# Side-chain variants of a minibinder against QueE

The target is 7-carboxy-7-deazaguanine synthase (QueE) from *Hyperthermus butylicus*.

Target sequence: MSRSARRKTSALNTVLRVVEVFASIQGEGPFTGTYSVFVRLAGCNLRCPFCDTRYAWSLEAGKPLGVEELVEEIARYEPSLVVITGGEPLLQRHPLNSLVEGLESLGLRVQLETNGILPAPARDEQLWRVYHVVSPKDVPVRVPGAKLHPSWVDYARATGRAWFKFLVANEQHVREVAEYVAKLGIPRSRVYIMPLTPEKLDMKELLELHSRIASLAVKWRLNFSPRLHLLVQLP

Starting binder sequence: SDEFKKRFREVVSKMRELFWRYSHTGDEKYLEEALRLAEEAVRLARESGDPELITQALSMLNIALSLWYLKTGDPEYLEEADRVLEEAWKILEEH

Modelled complex:
């Protein structure tokens, strides 16, 4: 077997297709406010009408980066949290596990964002130990073909390292979310509702929507997630 | 009762198991069977005429094709993966 054949196989195991790497604040979910480095992976298995990162949909949108190089780039930011997002990061599951291993070896805390259609981590995966924010797309705004894999509920119960985040615009949506999570056996302590923001809201409208959804979170005894980065005009 | 819908549910259930086994093992035999079943799921969904079933099947086919592209580097898999989601998008826009 030639050296070039061995190098080709090794590169496939250590390469991610990456759209962008940047520093910002985690604006959503349980780690809101944390100084973070975002790693946006290419490729998505959905075409949500409300997606604000459509530029990451095709796997061709990402450039291939070696995992070791990516770990070094991330480490230079000295992040408090590494947020792996995309597209759908679990399309690149194998090299993603290698990235997580590299980040964990440096003591970096990792959070994954996923639409939950692909299965939750197995116990022998590096992804088992990271935090996950799962955003099902089949309720309340139904994206056709978006069905949550049931392993995410089992994973959340077994590990306590997964939360479920839902975009809502009004109380009817919150009621639908409450019914959905009750049917799946997801405890309210693991559920976040977050404002579904139209493409064009001025700051006053954005604040009013946040206030309304936060009030609904209190009424329904659910956690509230802002879209903090929008409120403070960060990426 | 509707035999096509029963068969569709069985195929989808098996595909979810195969994706899970592939994620655990990396063994491409599971991905080979998942692609075959995804194509069957699309056929069954189209015969049903139900837009929700069609878009579910297309999303699952996209996953199988995307994983094959990542494994092989063959651009034909990527082109087809993008094409099936463009179809799902058009169905979503019509409804």
């Amino acid at each position: 077997m030639s050296r070039s054949a061995r190098r080709k196989t090794s590169a496939l195991n250590t390469v991610l297709r990456v759209v962008e790497v940047f520093a910002s604040i985690q604006g959503e979910g349980p780690f809101t406010g944390t100084y973070s480095v975002f790693v946006r992976l290419a490729g998505c298995n959905l075409r949500c009408p409300f997606c604000d990162t459509r530029y990451a949909w095709s796997l061709e949108a990402g450039k291939p980066l070696g995992v070791e190089e990516l770990v070094e780039e991330i480490a230079r930011y000295e992040p408090s949290l590494v947020v792996i997002t995309g597209g759908e990061p679990l399309l690149q599951r194998h090299p993603l596990n290698s990235l997580v291993e590299g980040l964990e070896s440096l003591g970096l805390r990792v959070q994954l964002e996923t639409n939950g259609i692909l299965p939750a981590p197995a116990r022998d995966e590096q992804l088992w130990r990271v935090y996950h924010v799962v955003s099902p797309k089949d309720v309340p705004v139904r994206v056709p073909g978006a069905k949550l894999h049931p392993s995410w509920v089992d994973y959340a119960r077994a590990t306590g390292r997964a939360w479920f985040k839902f975009l809502v615009a009004n109380e009817q949506h919150v009621r639908e979310v409450a019914e959905y999570v009750a049917k799946l056996g997801i405890p309210r302590s693991r559920v976040y509702i977050m404002p579904l923001t139209p493409e064009k809201l001025d700051m006053k409208e954005l604040l009013e929507l946040h206030s309304r959804i936060a009030s609904l979170a209190v009424k329904w005894r659910l956690n509230f997630s802002p879209r903090l980065h929008l409120l403070v005009q960060l990426p | 009762s509707d035999e096509f819908k029963k068969r569709f549910r069985e195929v989808v259930s098996k595909m979810r198991e195969l994706f899970w086994r592939y994620s655990h093992t990396g063994d491409e035999k599971y991905l080979e069977e998942a692609l075959r079943l995804a194509e069957e799921a699309v056929r069954l969904a189209r015969e049903s005429g139900d837009p929700e079933l069609i878009t579910q099947a297309l999303s699952m086919l996209n996953i199988a094709l995307s994983l094959w592209y990542l494994k092989t580097g063959d651009p034909e898999y990527l082109e087809e993966a993008d094409r099936v989601l463009e179809e799902a998008w058009k169905i979503l826009e019509e409804h």

All structures, and all judgements of how an edit affects binding, are computed rather than measured.

## Helices 1 and 3 of the binder

The first variant, Arg16Leu on helix 1, is classified as enhancing predicted affinity. Arginine lies against the target's His149, and leucine keeps that contact while also reaching Pro119, whose nonpolar ring plausibly suits a hydrophobic neighbour. Elsewhere the binder's Trp20 leaves Pro119, its Glu52 gains a salt bridge to target Arg142, and new hydrogen bonds form with target His94 and Gly145. Leu16 is carried forward.

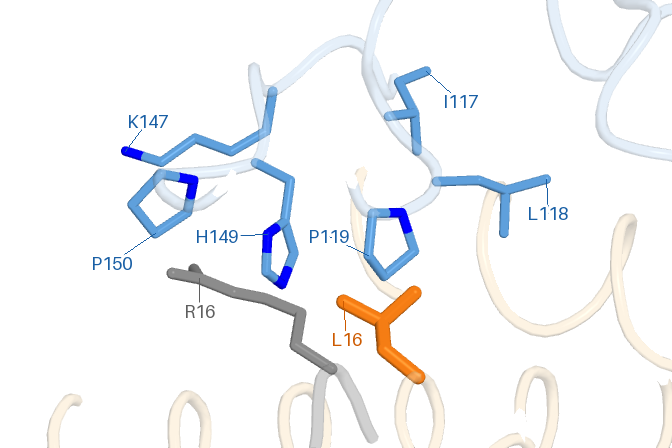
Arg16Leu beside target Pro119 and His149, with the old side chain in gray, the new one in orange and target residues in blue. In every panel, a dashed line is a polar contact in that particular model; the description keeps to bonds found in a majority of the models.

With Leu70Tyr in place on helix 3, the binder is predicted to fall far short of the best design so far. Leu70 rests against the target's Leu59, whereas the tyrosine variant cannot be placed on the target with confidence. A larger ring with a polar tip may not fit this aliphatic contact, and leucine stays.

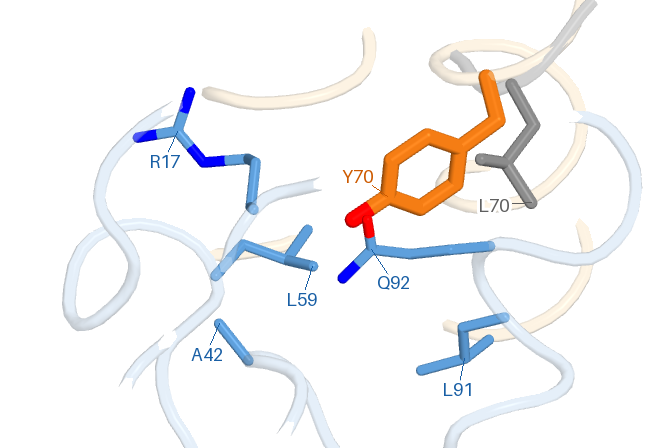
Leu70Tyr near target Arg17, Leu59 and Gln92, with the old binder laid onto the new pose.

Were the binder to take on Ser59Asp, also on helix 3, the expected result would be a large loss of binding. Serine sits against the target's Gly145; with aspartate, no reliable binding arrangement emerges. One likely cost is that a charged group must shed water without finding a compensating partner. The edit is dropped.

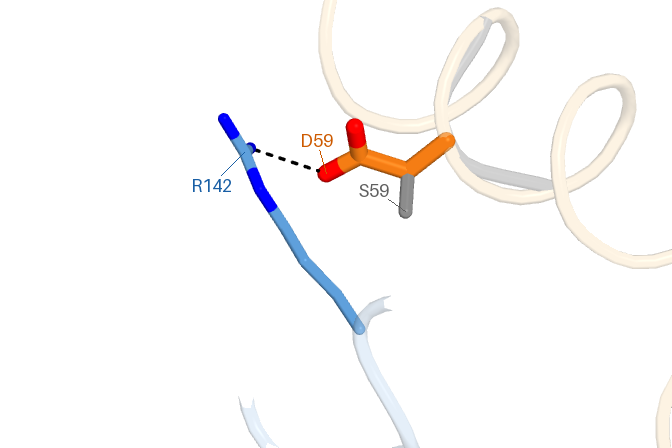
Ser59Asp with target Arg142, the old binder superimposed on the new pose.

Under the Ser59Asn variant, the modelled interaction with the target is favoured. Asparagine preserves the contact with target Gly145 and adds hydrogen bonds to the backbone and side chain of target Asn45. It is nearly the size of aspartate, so the contrast suggests that this site needs a neutral group able to donate hydrogen bonds as well as accept them. Asn59 is retained.

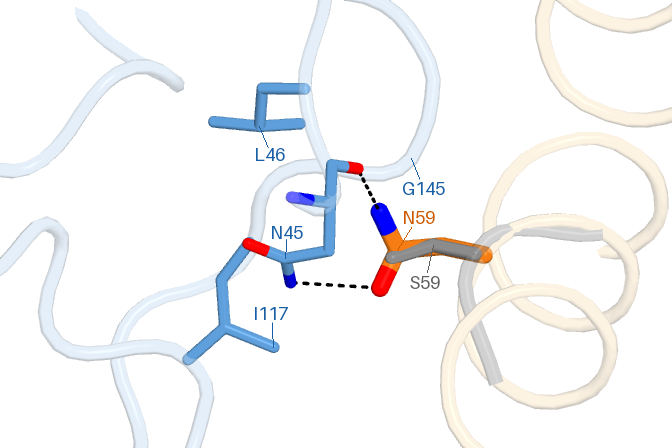
Ser59Asn among target Asn45, Leu46, Ile117 and Gly145.

The helix 3 edit Thr55Leu is classified as reducing predicted affinity. Both side chains touch the target's Pro144, but only threonine has a hydroxyl to bond with the backbone of Gly145. The binder's Asn59 also loses its contact with that glycine. New contacts there from binder Glu52 and Gln56 apparently do not compensate, and Thr55 remains.

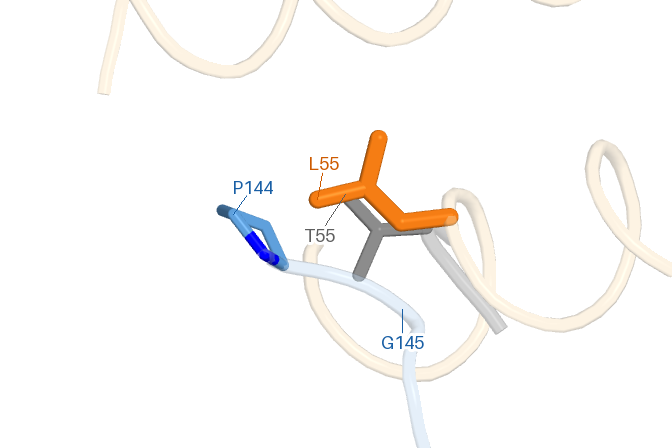
Thr55Leu next to target Pro144 and Gly145.

## The helix 1 patch and the face of helices 3 and 4

With Ser66Tyr on helix 3 and Ala88Ile on helix 4, the binder is expected to underperform the best design so far by a wide margin. Ser66 only grazes target Leu59 and Leu91, as Ala88 does target Pro144, and their replacement leaves no trustworthy model of the complex. Crowding by the larger side chains is possible, although neither edit can be blamed individually. Both are discarded.

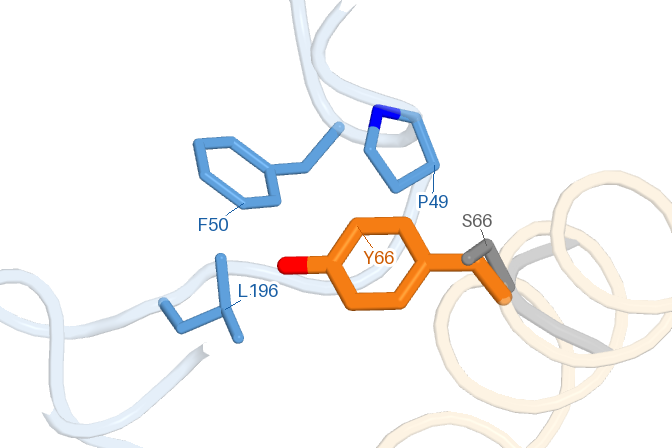
Ser66Tyr with target Pro49, Phe50 and Leu196, the old binder overlaid on the new pose.

Were helix 1 to take on Trp20Tyr and Ser23Asp, the predicted result would be an improvement in binding. Tyrosine, like tryptophan, lies against the target's Ala122, but its hydrogen bond goes to Asp124 instead of Glu125. Aspartate repeats the contacts of serine, touching target Arg93 and bonding through its own backbone to target His94. Its charge may complement the arginine, though no salt bridge appears. The edits are carried forward together, their separate contributions unknown.

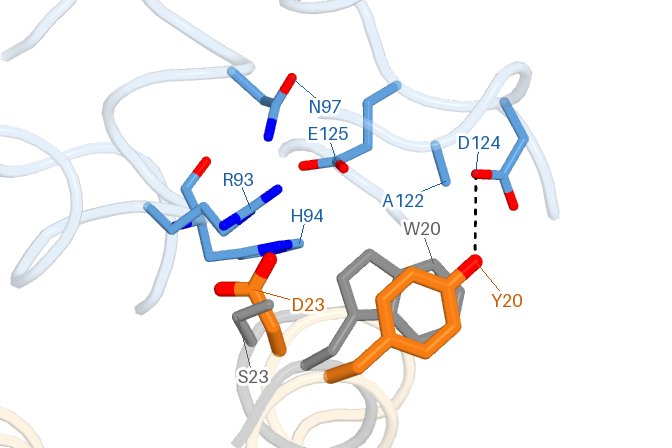
Trp20Tyr and Ser23Asp with target Arg93, His94, Ala122, Asp124 and Glu125.

Under the variant combining His24Gln, Gln56Ser and Leu67Ile, the computed interaction is strongly disfavoured. Gln24 gains a hydrogen bond to the target's Asp124, which histidine hardly reaches, but the binder's Tyr20 loses its own bond to that residue, and Asp23 its bond to target His94. On helix 3, the shorter Ser56 largely withdraws from target Gly145, while position 67 stays at the fringe of target Leu91. The losses seem to outweigh the gain, and none of the edits is kept.

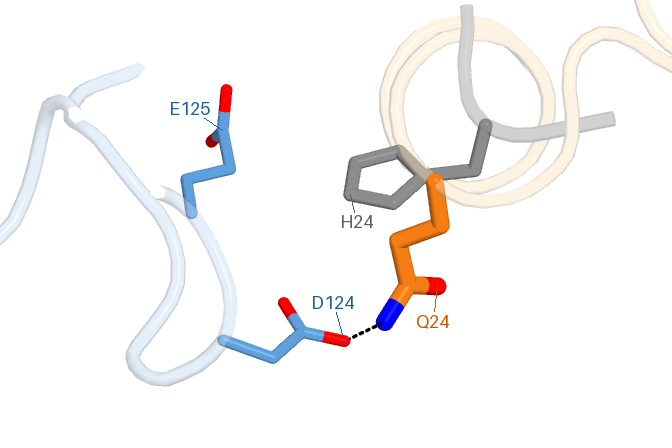
His24Gln beside target Asp124 and Glu125.

The variant carrying Asp23Gln, Leu67Val and Leu85Gln is classified as greatly reducing predicted affinity. Beforehand, Asp23 meets target Arg93 and His94, Leu67 skims target Leu91, and Leu85 on helix 4 covers target Asn45 and Arg47. Afterwards the binder's placement is too uncertain to assign contacts. Losing hydrophobic packing at position 85 is one possible cause, but this variant does not isolate it. The design is left unchanged.

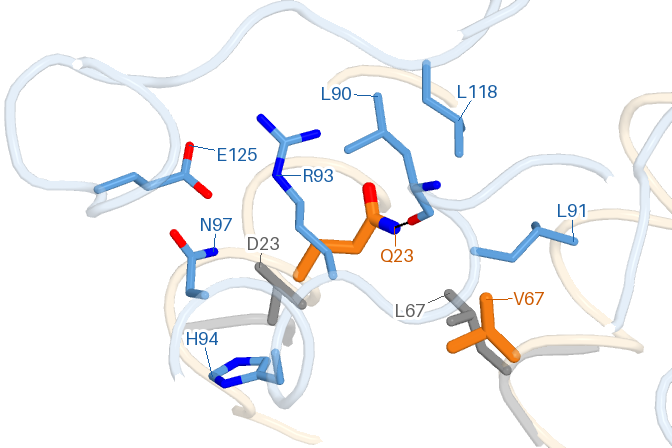
Asp23Gln and Leu67Val with target Leu91, Arg93 and His94.

With Arg9Glu, His24Arg and Leu92Trp in place, the binder is predicted to outbind the best design so far. On helix 1, Arg9 has no lasting target contact, whereas glutamate forms a salt bridge with the target's Lys147. Arg24 likewise turns a marginal contact into a salt bridge with target Asp124. On helix 4, the broad ring of Trp92 keeps leucine's contact with target Pro144 and extends to Arg142. Charge pairing and wider packing may both contribute, and the edits are retained as a group.

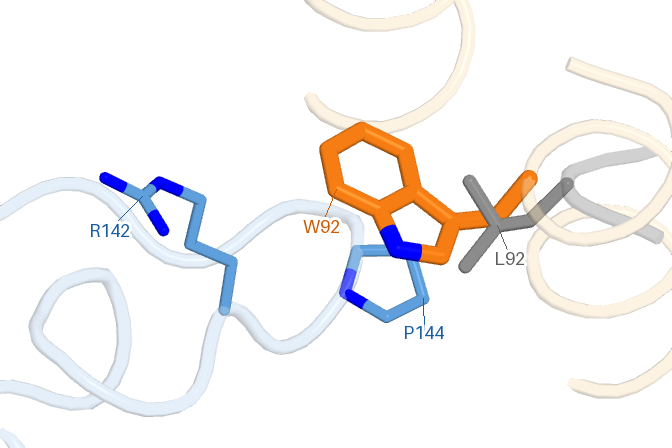
Leu92Trp beside target Arg142 and Pro144.

## The target's Asn45 loop and surrounding contacts

Were the binder to take on Arg24His, Asn59Asp and Trp92Leu, predicted binding would drop sharply. His24 offers target Asp124 a hydrogen bond in place of the salt bridge, and Leu92 touches target Pro49 and Pro144 but no longer Arg142. Asp59 loses the amide's bonds to target Asn45 and scarcely meets the surrounding loops. This agrees with the earlier aspartate at position 59, although the reversions may share responsibility. The variant is set aside.

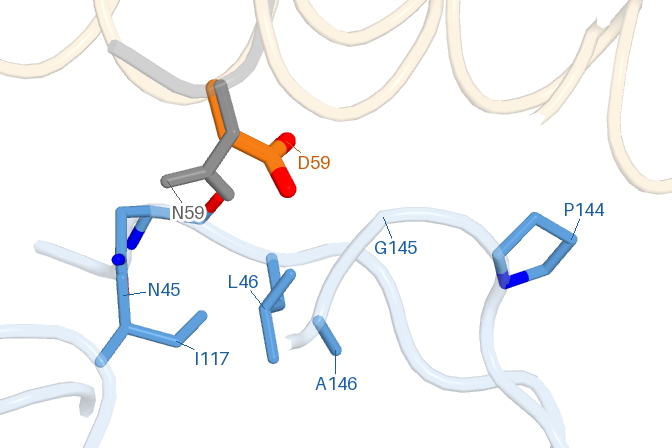
Asn59Asp among target Asn45, Leu46, Ile117, Pro144 and Gly145.

Under the variant pairing Asp23Tyr with Thr55Leu, interaction is predicted to be disfavoured. Tyr23 keeps the contacts of aspartate and adds hydrogen bonds to target Asn97 and Glu125. Leu55, however, again forfeits the bond to the backbone of target Gly145, and the binder's Gln56 and Asn59 lose contact with that glycine. Since Thr55Leu is unfavourable alone, it may account for the result, leaving the value of tyrosine open. Neither edit is adopted.

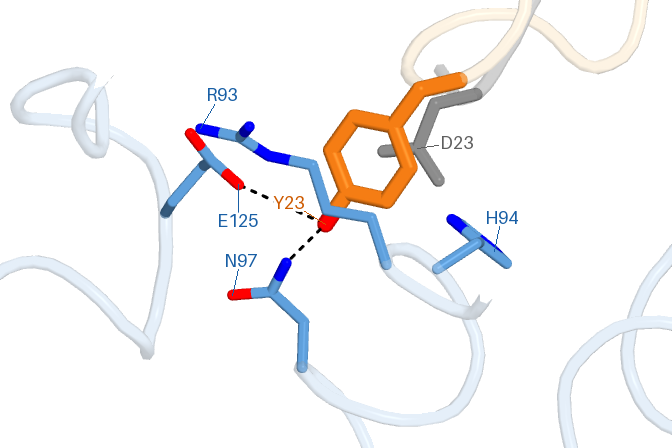
Asp23Tyr with target Arg93, His94, Asn97 and Glu125.

The helix 4 edit Leu85Asp is classified as severely reducing predicted affinity. Leucine lies across the target's Asn45 and Arg47, and the aspartate variant yields no dependable pose. An acid might seem a natural partner for Arg47, but the binder's Asp82 already fills that role. Position 85 more probably supplies nonpolar packing, a reading that also fits the variant containing Gln85. Leucine is kept.

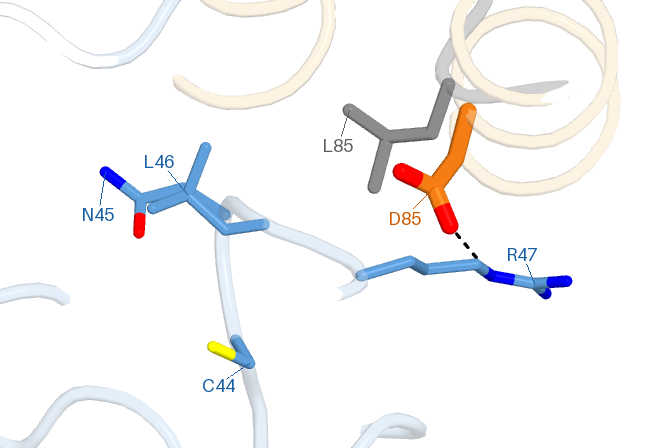
Leu85Asp beside target Cys44, Asn45, Leu46 and Arg47.

With Asn62Thr in place on helix 3, the modelled binder underperforms the best design so far. Asn62 rests against the target's Asn45, which the shorter, branched threonine only brushes. The binder's Asn59 also trades its bond to the backbone of Asn45 for one to that of target Pro144, and Leu16 leaves target Pro119. Asn62 may therefore help to seat the helix against the loop, and it remains.

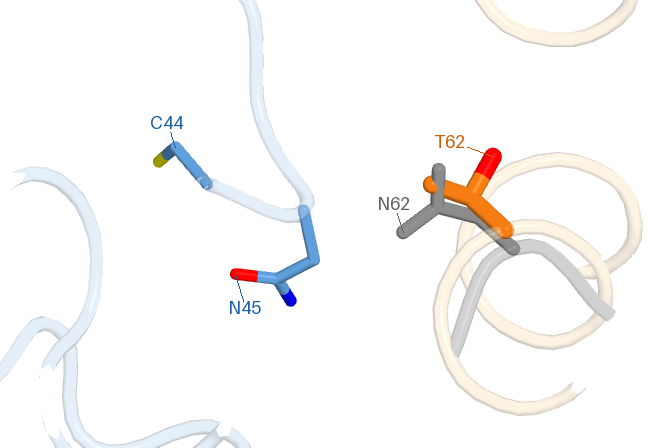
Asn62Thr next to target Cys44 and Asn45.

## The interface as a whole

The best design overall carries Arg9Glu, Arg16Leu, Trp20Tyr, Ser23Asp, His24Arg, Ser59Asn and Leu92Trp. It is predicted to bind far better than the starting design, and its interface is modelled with confidence.

Final binder sequence: SDEFKKRFEEVVSKMLELFYRYDRTGDEKYLEEALRLAEEAVRLARESGDPELITQALNMLNIALSLWYLKTGDPEYLEEADRVLEEAWKIWEEH

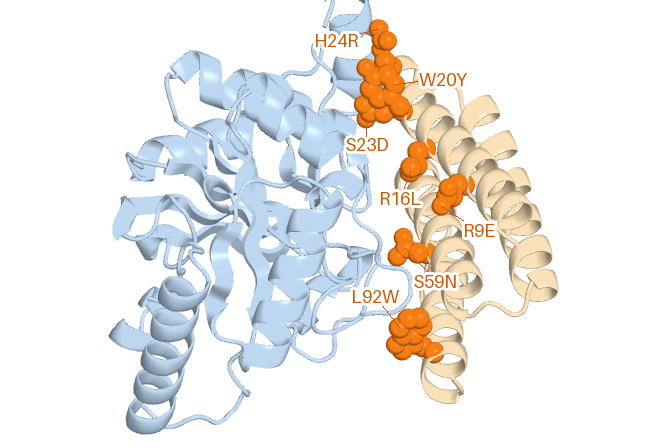
The final complex, with the target in pale blue, the binder in pale orange and the side chains that differ from the start as orange spheres.

On helix 3, the predictions favour neutral polar side chains facing the target's Asn45 and Gly145 loops: a hydroxyl at binder position 55 and amides at 59 and 62, with weaker evidence for Gln56. Nonpolar packing accompanies them, with Ile63 against target Asn45, Leu91 and Leu118, and Tyr69 and Leu70 against target Leu59. On helix 4, the favoured arrangement has Leu78 on that same leucine, Asp82 paired with target Arg47, Leu85 and Trp89 over the Arg47 loop, and Trp92 spanning target Arg142 and Pro144.

On helix 1, the predictions favour leucine at position 16 against target Pro119. Evidence from combined edits also supports a hydrogen-bonding aromatic residue at 20, aspartate at 23, an acid at 9 opposite target Lys147 and a base at 24 opposite target Asp124. Across the interface, the predictions argue against aspartate at 59 or 85, tyrosine at 70, leucine at 55, threonine at 62, and enlarging 66 and 88 together.